Biochemist: What surface does this minibinder cover? The target is a ribbon-helix-helix CopG domain-containing protein from Atopobiaceae, or possibly one domain of it.

Target: MGRYTSRFELRLGEGDERALRDAAARFGMGRAELVRTLVRAAAQSDAGDAGQVLVDPRTAVRIERDVRSLGYLLNQCAHALNGIAKSCREQEVDPAALAEALEGVRWDLAAVSEGARAVQEGLGRLAGRQALRMRP

Starting binder: MFSKSKKLKLDPKQEAEAQEFTFIVIEVLKKAQGGRKYSKELITEIASVVFNVIMKAEGVEATEEEKEEFIKDFLKIFFN

The predicted pose of the binder on its target:
Amino acid sequence: MGRYTSRFELRLGEGDERALRDAAARFGMGRAELVRTLVRAAAQSDAGDAGQVLVDPRTAVRIERDVRSLGYLLNQCAHALNGIAKSCREQEVDPAALAEALEGVRWDLAAVSEGARAVQEGLGRLAGRQALRMRP
Amino acid sequence: MFSKSKKLKLDPKQEAEAQEFTFIVIEVLKKAQGGRKYSKELITEIASVVFNVIMKAEGVEATEEEKEEFIKDFLKIFFN
């Protein structure tokens, strides 16, 4: 009673009410406590601290998996490109073999680009929660 | 490189991907060359193969003029 001397009313749409409930459950606190925590975090000038409160563990795990997958694909691309470079240093290149190797590299680079987009989308969702912090 | 030809119908995303791929290949070849001097003939052959790979992947048929323009630009970038 003593520490909370101010009040205001907020009408929530069905979607907002569900989002508040789900967020409160995720952070293990009541809705009122969550709102107070988010307001305090939003009042901070350091965006990094508030962003950590909004981190989605499922999205974080998926990003980590996608990054690991990108590392593997980039290693495959580097290996193939080094093989092409070695062939060029040692002797004249067979056009058919070069075309097959380059098609493989192109395919792997497209997969890397797609994976990078997925990571960017995941990070954007996390940063979007930070961007929704009410900066004056 | 690809934007010079009105007959190539690559959308902006396809063009960006093809250009990125081309520059990566050039960078790898420059690294492999080091102090060694690759012949213009070798680089021309490689550029021709790169162009064919891109056109096949995009499903685009190109003229000999478009291919020659690409190879010319490829050589210019590779040899400075």

Structural biologist: It covers two helices in the latter half of the target chain and the loop joining them, a mix of nonpolar and charged side chains. All structures and binding effects here are predictions, with no measurement behind them. The starting binder, our first reference, has no reliably modelled position on the target.

Biochemist: What does F21L do, in the binder's first helix?

Structural biologist: It is predicted to be tolerated, with little change. Leucine grazes target L102 and V105, but with no dependable placement for the original phenylalanine, their contacts can't be compared. We keep F21.

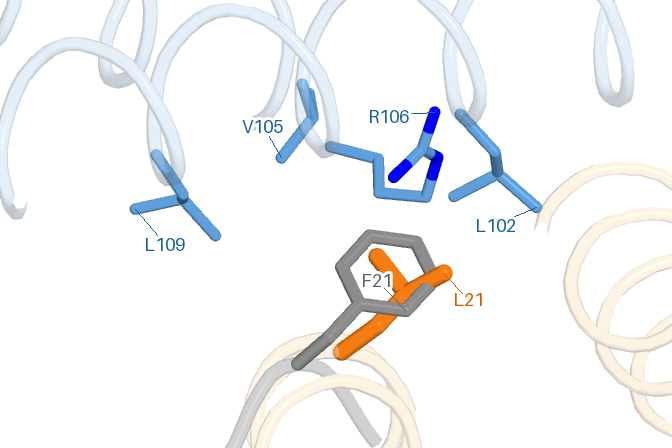
F21L near target L102, V105, R106 and L109, with the old side chain gray, the new one orange and target residues blue, as in every close-up. The close-ups each come from a single predicted structure, whose polar contacts are dashed; only those that persist from model to model count as bonds in the text.

Biochemist: And V50A+A57R, in the second helix?

Structural biologist: Computed binding goes down. One mutation trims a nonpolar side chain and the other adds a long, positive one. Neither binder docks convincingly, so contacts offer no explanation.

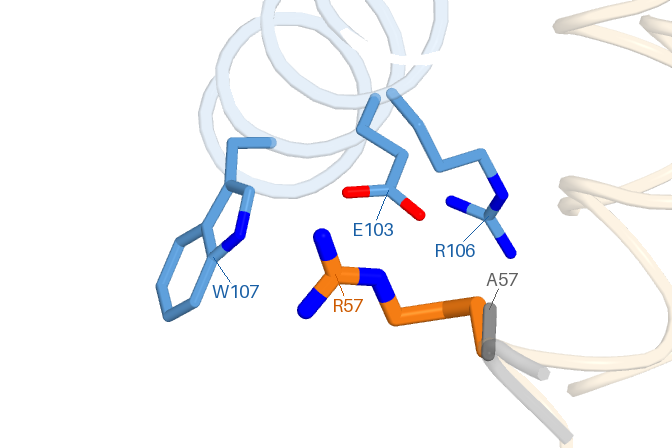
A57R with target E103, R106 and W107.

Biochemist: What about R36W+V49A?

Structural biologist: The calculation disfavors it. The loop between the first two helices trades a charge for an aromatic ring, while the second helix loses nonpolar bulk. Placement stays uncertain, and either could be responsible.

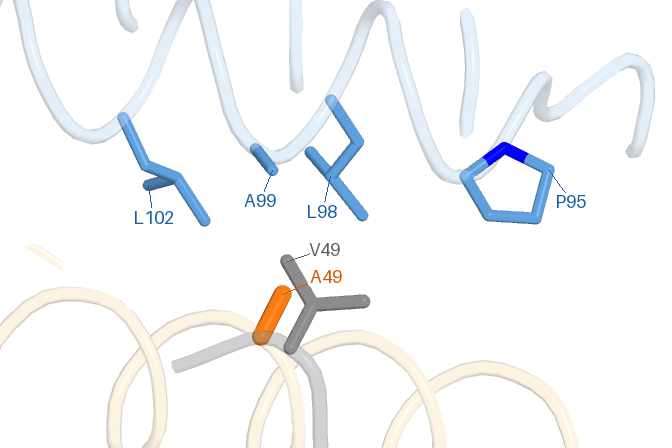
V49A with target P95, L98, A99 and L102.

Biochemist: How does L29N fare?

Structural biologist: It is predicted to weaken binding. There are no trustworthy contacts to read, but asparagine is more polar than leucine and less suited to a helix, and either property might hurt the first helix.

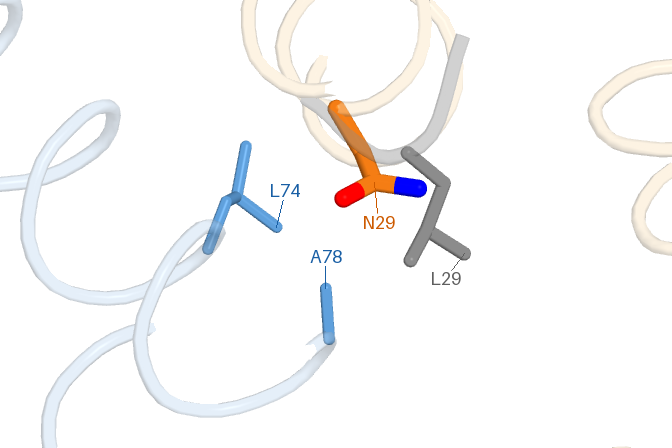
L29N with target L74 and A78, the old binder laid onto the new pose.

Biochemist: And V25D+K56Y?

Structural biologist: That pair is expected to reduce affinity. The first helix gains a negative charge and the second loses a positive one. The pose remains unresolved, so the cause does too.

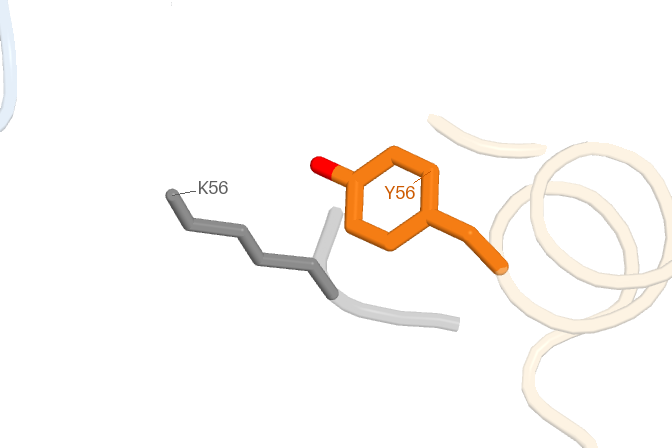
K56Y, the old binder laid onto the new pose, with no target residue near enough to draw.

Biochemist: What happens with E20W?

Structural biologist: Computed binding goes up. The glutamate had no reliable placement, whereas tryptophan rests against target L109. Its broad ring probably gives the first helix a nonpolar anchor that a carboxylate cannot supply. This mutant becomes the reference.

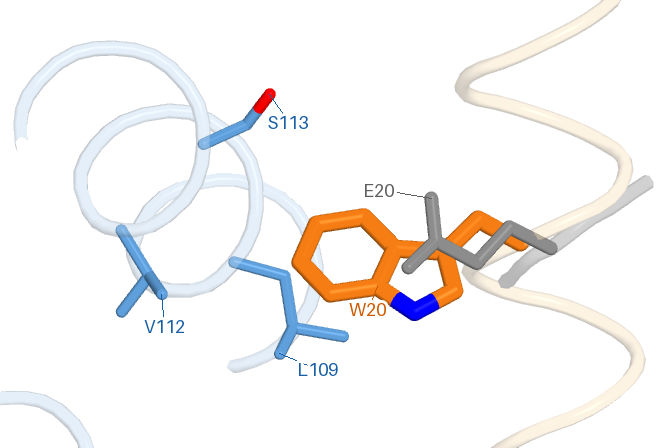
E20W with target L109, V112 and S113.

Biochemist: On that background, what about V53L+E58G?

Structural biologist: It is predicted to be damaging. In the reference's second helix, V53 sits against target A99, L102 and E103, and E58 forms a salt bridge with target R106. The mutant has no clear pose. Glycine removes the pairing charge and may loosen the helix, while leucine may fit poorly in valine's space.

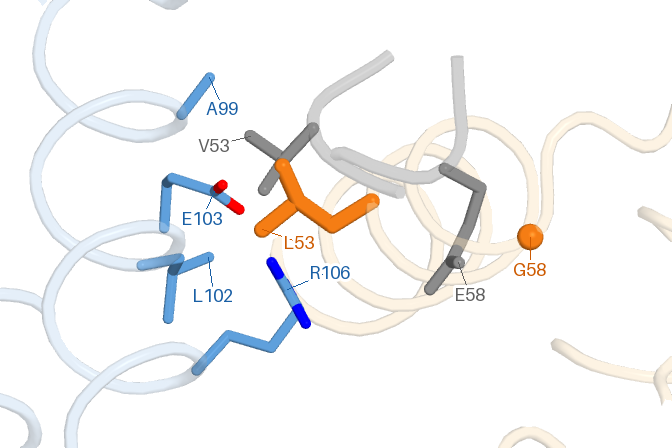
V53L+E58G with target A99, L102, E103 and R106.

Biochemist: And R36D+S39L, in the loop?

Structural biologist: Computed binding drops sharply. Binder R36 lay against target R89, and S39 brushed target Q91; now the binder cannot be placed reliably. An acid near R89 sounds attractive, but the shorter aspartate may lose arginine's packing, or leucine may disturb the loop.

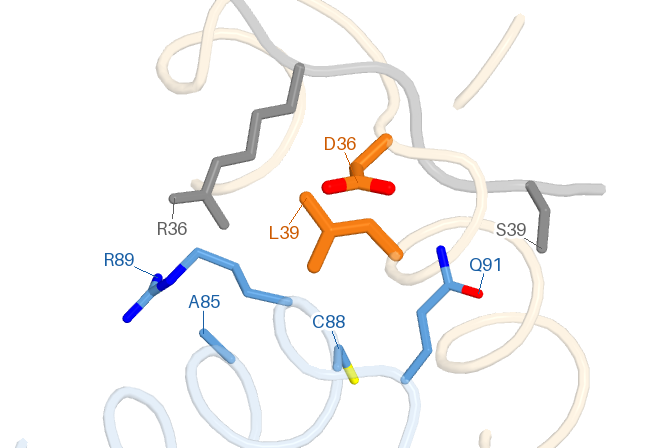
R36D+S39L with target A85, C88, R89 and Q91, the mutant laid onto the reference pose.

Biochemist: What does A32N+Y38F give?

Structural biologist: It is predicted to strengthen binding greatly. In the first helix, asparagine keeps alanine's contact with target A85 and adds a hydrogen bond to target R89. In the loop, phenylalanine lies against target C88 and R89, as tyrosine did. Binder W20 also gains target V112, F21 gains L109, and L29 shifts from C88 to A85, though V53 loses A99. The hydrogen bond and the less polar ring could both help, and neither is isolated. Both join the reference.

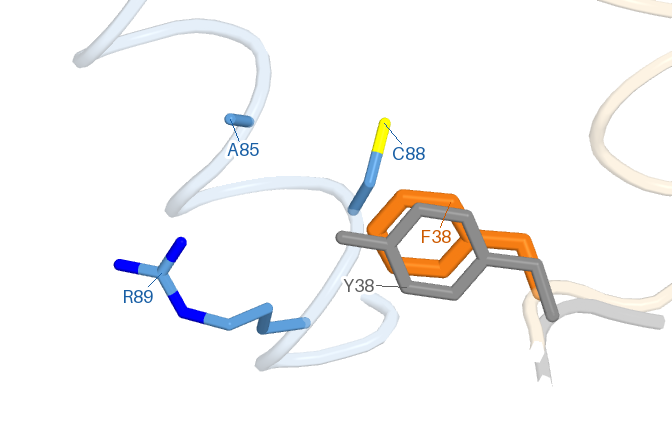
Y38F with target A85, C88 and R89.

Biochemist: How about L29E+F38M?

Structural biologist: The calculation strongly disfavors it. L29 covered target A85 and F38 covered C88 and R89, but the mutant has no dependable pose. A charge against alanine's methyl group is probably costly, and flexible methionine may be a poor substitute for a flat ring.

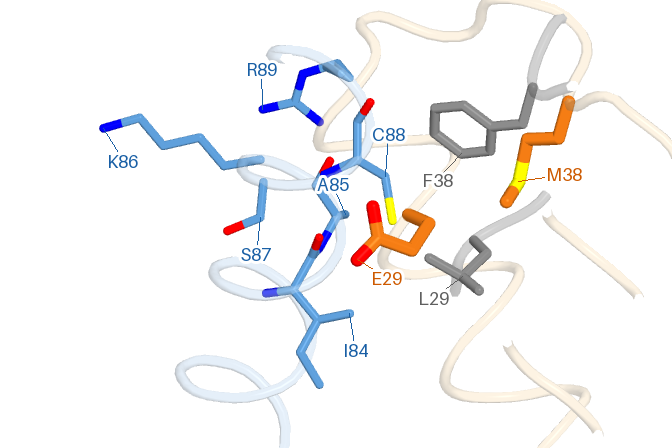
L29E+F38M with target I84, A85, K86, S87, C88 and R89, the mutant laid onto the reference pose.

Biochemist: And F38V+I46M?

Structural biologist: This is expected to reduce affinity. Valine keeps target C88 but loses R89. In the second helix, I46 only skimmed target C88 and L98, whereas methionine settles against V93 and L98. Other contacts rearrange, with binder L29 moving from A85 to I84 and C88, and V53 losing R106. The gains apparently fail to offset the losses, perhaps chiefly the ring's.

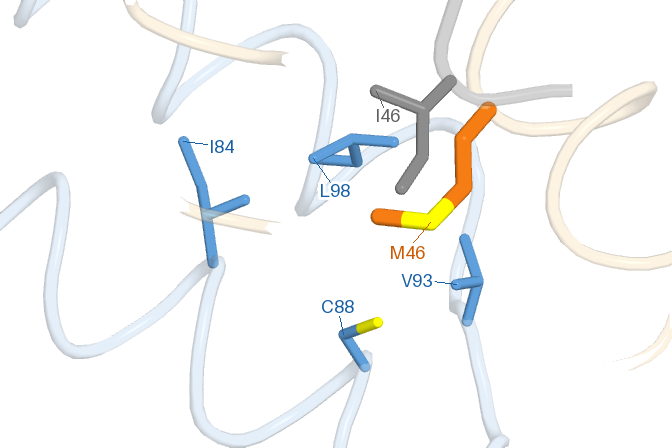
I46M with target I84, C88, V93 and L98.

Biochemist: What about V53H+K56H?

Structural biologist: Computed binding falls steeply. V53 nestled against target L102, E103 and R106, and K56 made a salt bridge with E103; the mutant's placement is uncertain. Histidine is bulkier and more polar than valine, and shorter than lysine and mostly uncharged, so both sites may suffer.

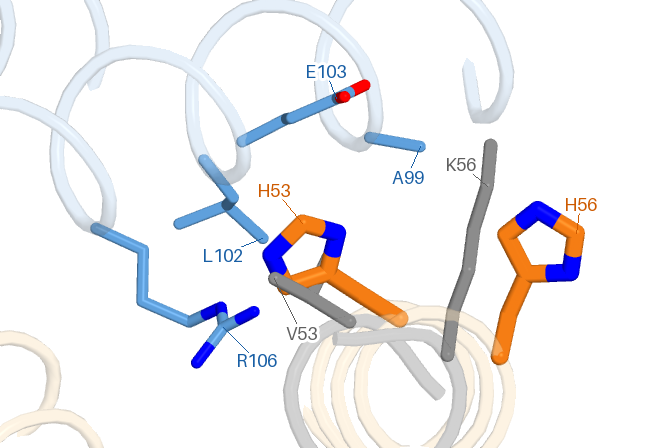
V53H+K56H with target A99, L102, E103 and R106.

Biochemist: And L29R+F38L?

Structural biologist: It is predicted to be severely damaging. With no credible pose, the contacts to target A85, C88 and R89 can't be traced. Binder position 29 has now fared poorly with neutral polar, negative and positive side chains, suggesting it needs a nonpolar one, though losing the ring at 38 may contribute here.

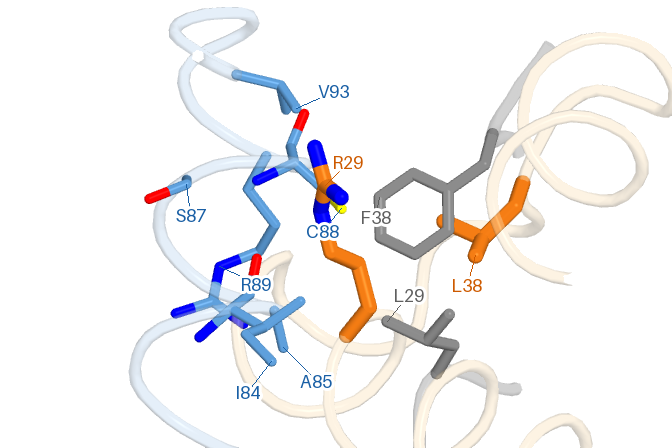
L29R+F38L with target I84, A85, S87, C88, R89 and V93, the mutant laid onto the reference pose.

Biochemist: What does N32E do alone?

Structural biologist: It is predicted to weaken binding greatly. Glutamate still touches target A85, the hydrogen bond to R89 becomes a salt bridge, and binder I46 picks up C88. Those contacts don't explain the loss. Possibly the longer, charged side chain pays too much to shed its water here.

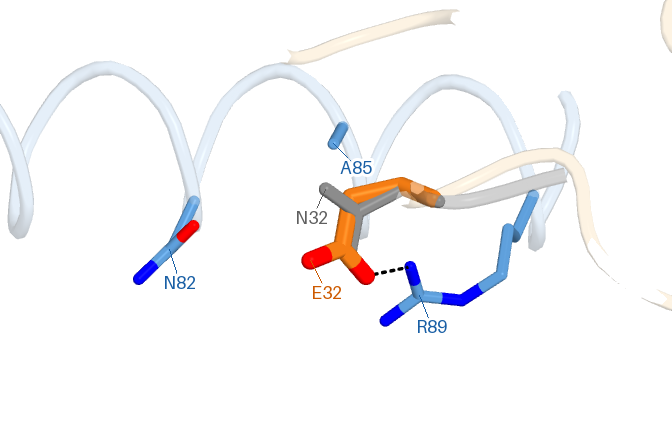
N32E with target N82, A85 and R89.

Biochemist: How does V25D+F38Q come out?

Structural biologist: Computed binding goes down a long way. V25 lightly touched target L81 and L102, and F38 lay over C88 and R89; the mutant has no well-defined pose. Aspartate between leucines is probably unfavorable, and glutamine lacks the aromatic face, but their effects can't be separated.

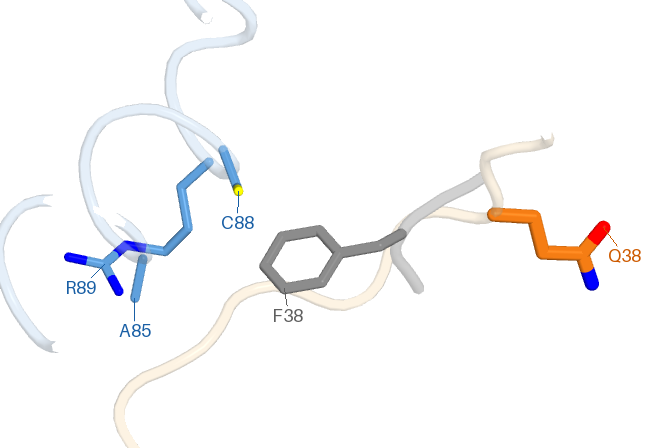
F38Q with target A85, C88 and R89, the mutant laid onto the reference pose.

Biochemist: And V28A+V49I?

Structural biologist: It is expected to enhance affinity. In the first helix, alanine retains valine's contact with target L81. In the second, isoleucine keeps L98, A99 and L102 and also reaches P95. Binder V25, K56 and A57 gain packing against target L102, E103 and W107, respectively, while L42 loses V93. Trimming one helix and filling out the other may seat the binder better. The pair enters the reference.

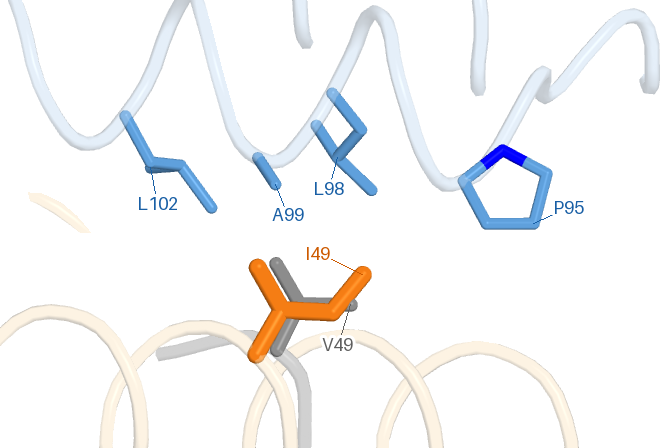
V49I with target P95, L98, A99 and L102.

Biochemist: What about D11T+E68Q?

Structural biologist: Computed binding is essentially unchanged. Position 11, in a loop, and position 68, in the third helix, make no lasting target contact before or after. A salt bridge appears between binder K13 and target E114 without evident benefit, so the reference stands.

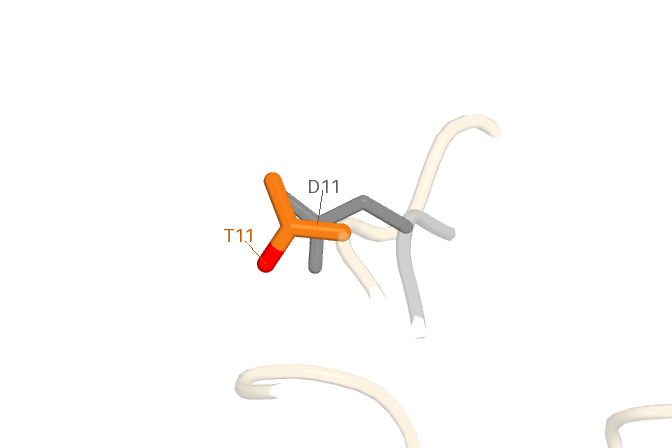
D11T, with no target residue near enough to draw.

Biochemist: Which design comes out best overall?

Structural biologist: The one carrying E20W+V28A+A32N+Y38F+V49I. It is predicted to bind far better than the start, with a confidently modelled interface.

Best binder: MFSKSKKLKLDPKQEAEAQWFTFIVIEALKKNQGGRKFSKELITEIASIVFNVIMKAEGVEATEEEKEEFIKDFLKIFFN

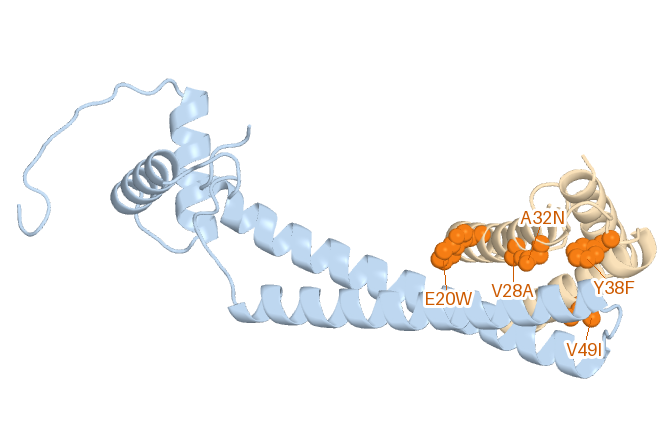
The whole final complex, with the target pale blue, the binder pale orange and side chains that differ from the start as orange spheres.

Biochemist: So what does this target want from a binder?

Structural biologist: The predictions favor two helices presenting nonpolar faces. On the binder's first, W20 covers target L109 and V112, F21 spans L102 to L109, and V25, a small A28 and L29 meet L102, L81 and A85. On its second, I49, V50 and V53 gather around target L102, with A57 against W107. Near target R89, they favor neutral asparagine at 32 and phenylalanine at 38. Around this core, binder E17 and E58 pair with target R106, and K56 with E103.

They disfavor polar or charged side chains at 25 and 29, glutamate at 32, larger residues at 53, loss of the ring at 38, and removal of the charges at 56 and 58. Most of that rests on paired mutations, with only E20W, L29N and N32E showing a clear effect alone. An extra salt bridge does not guarantee better computed binding.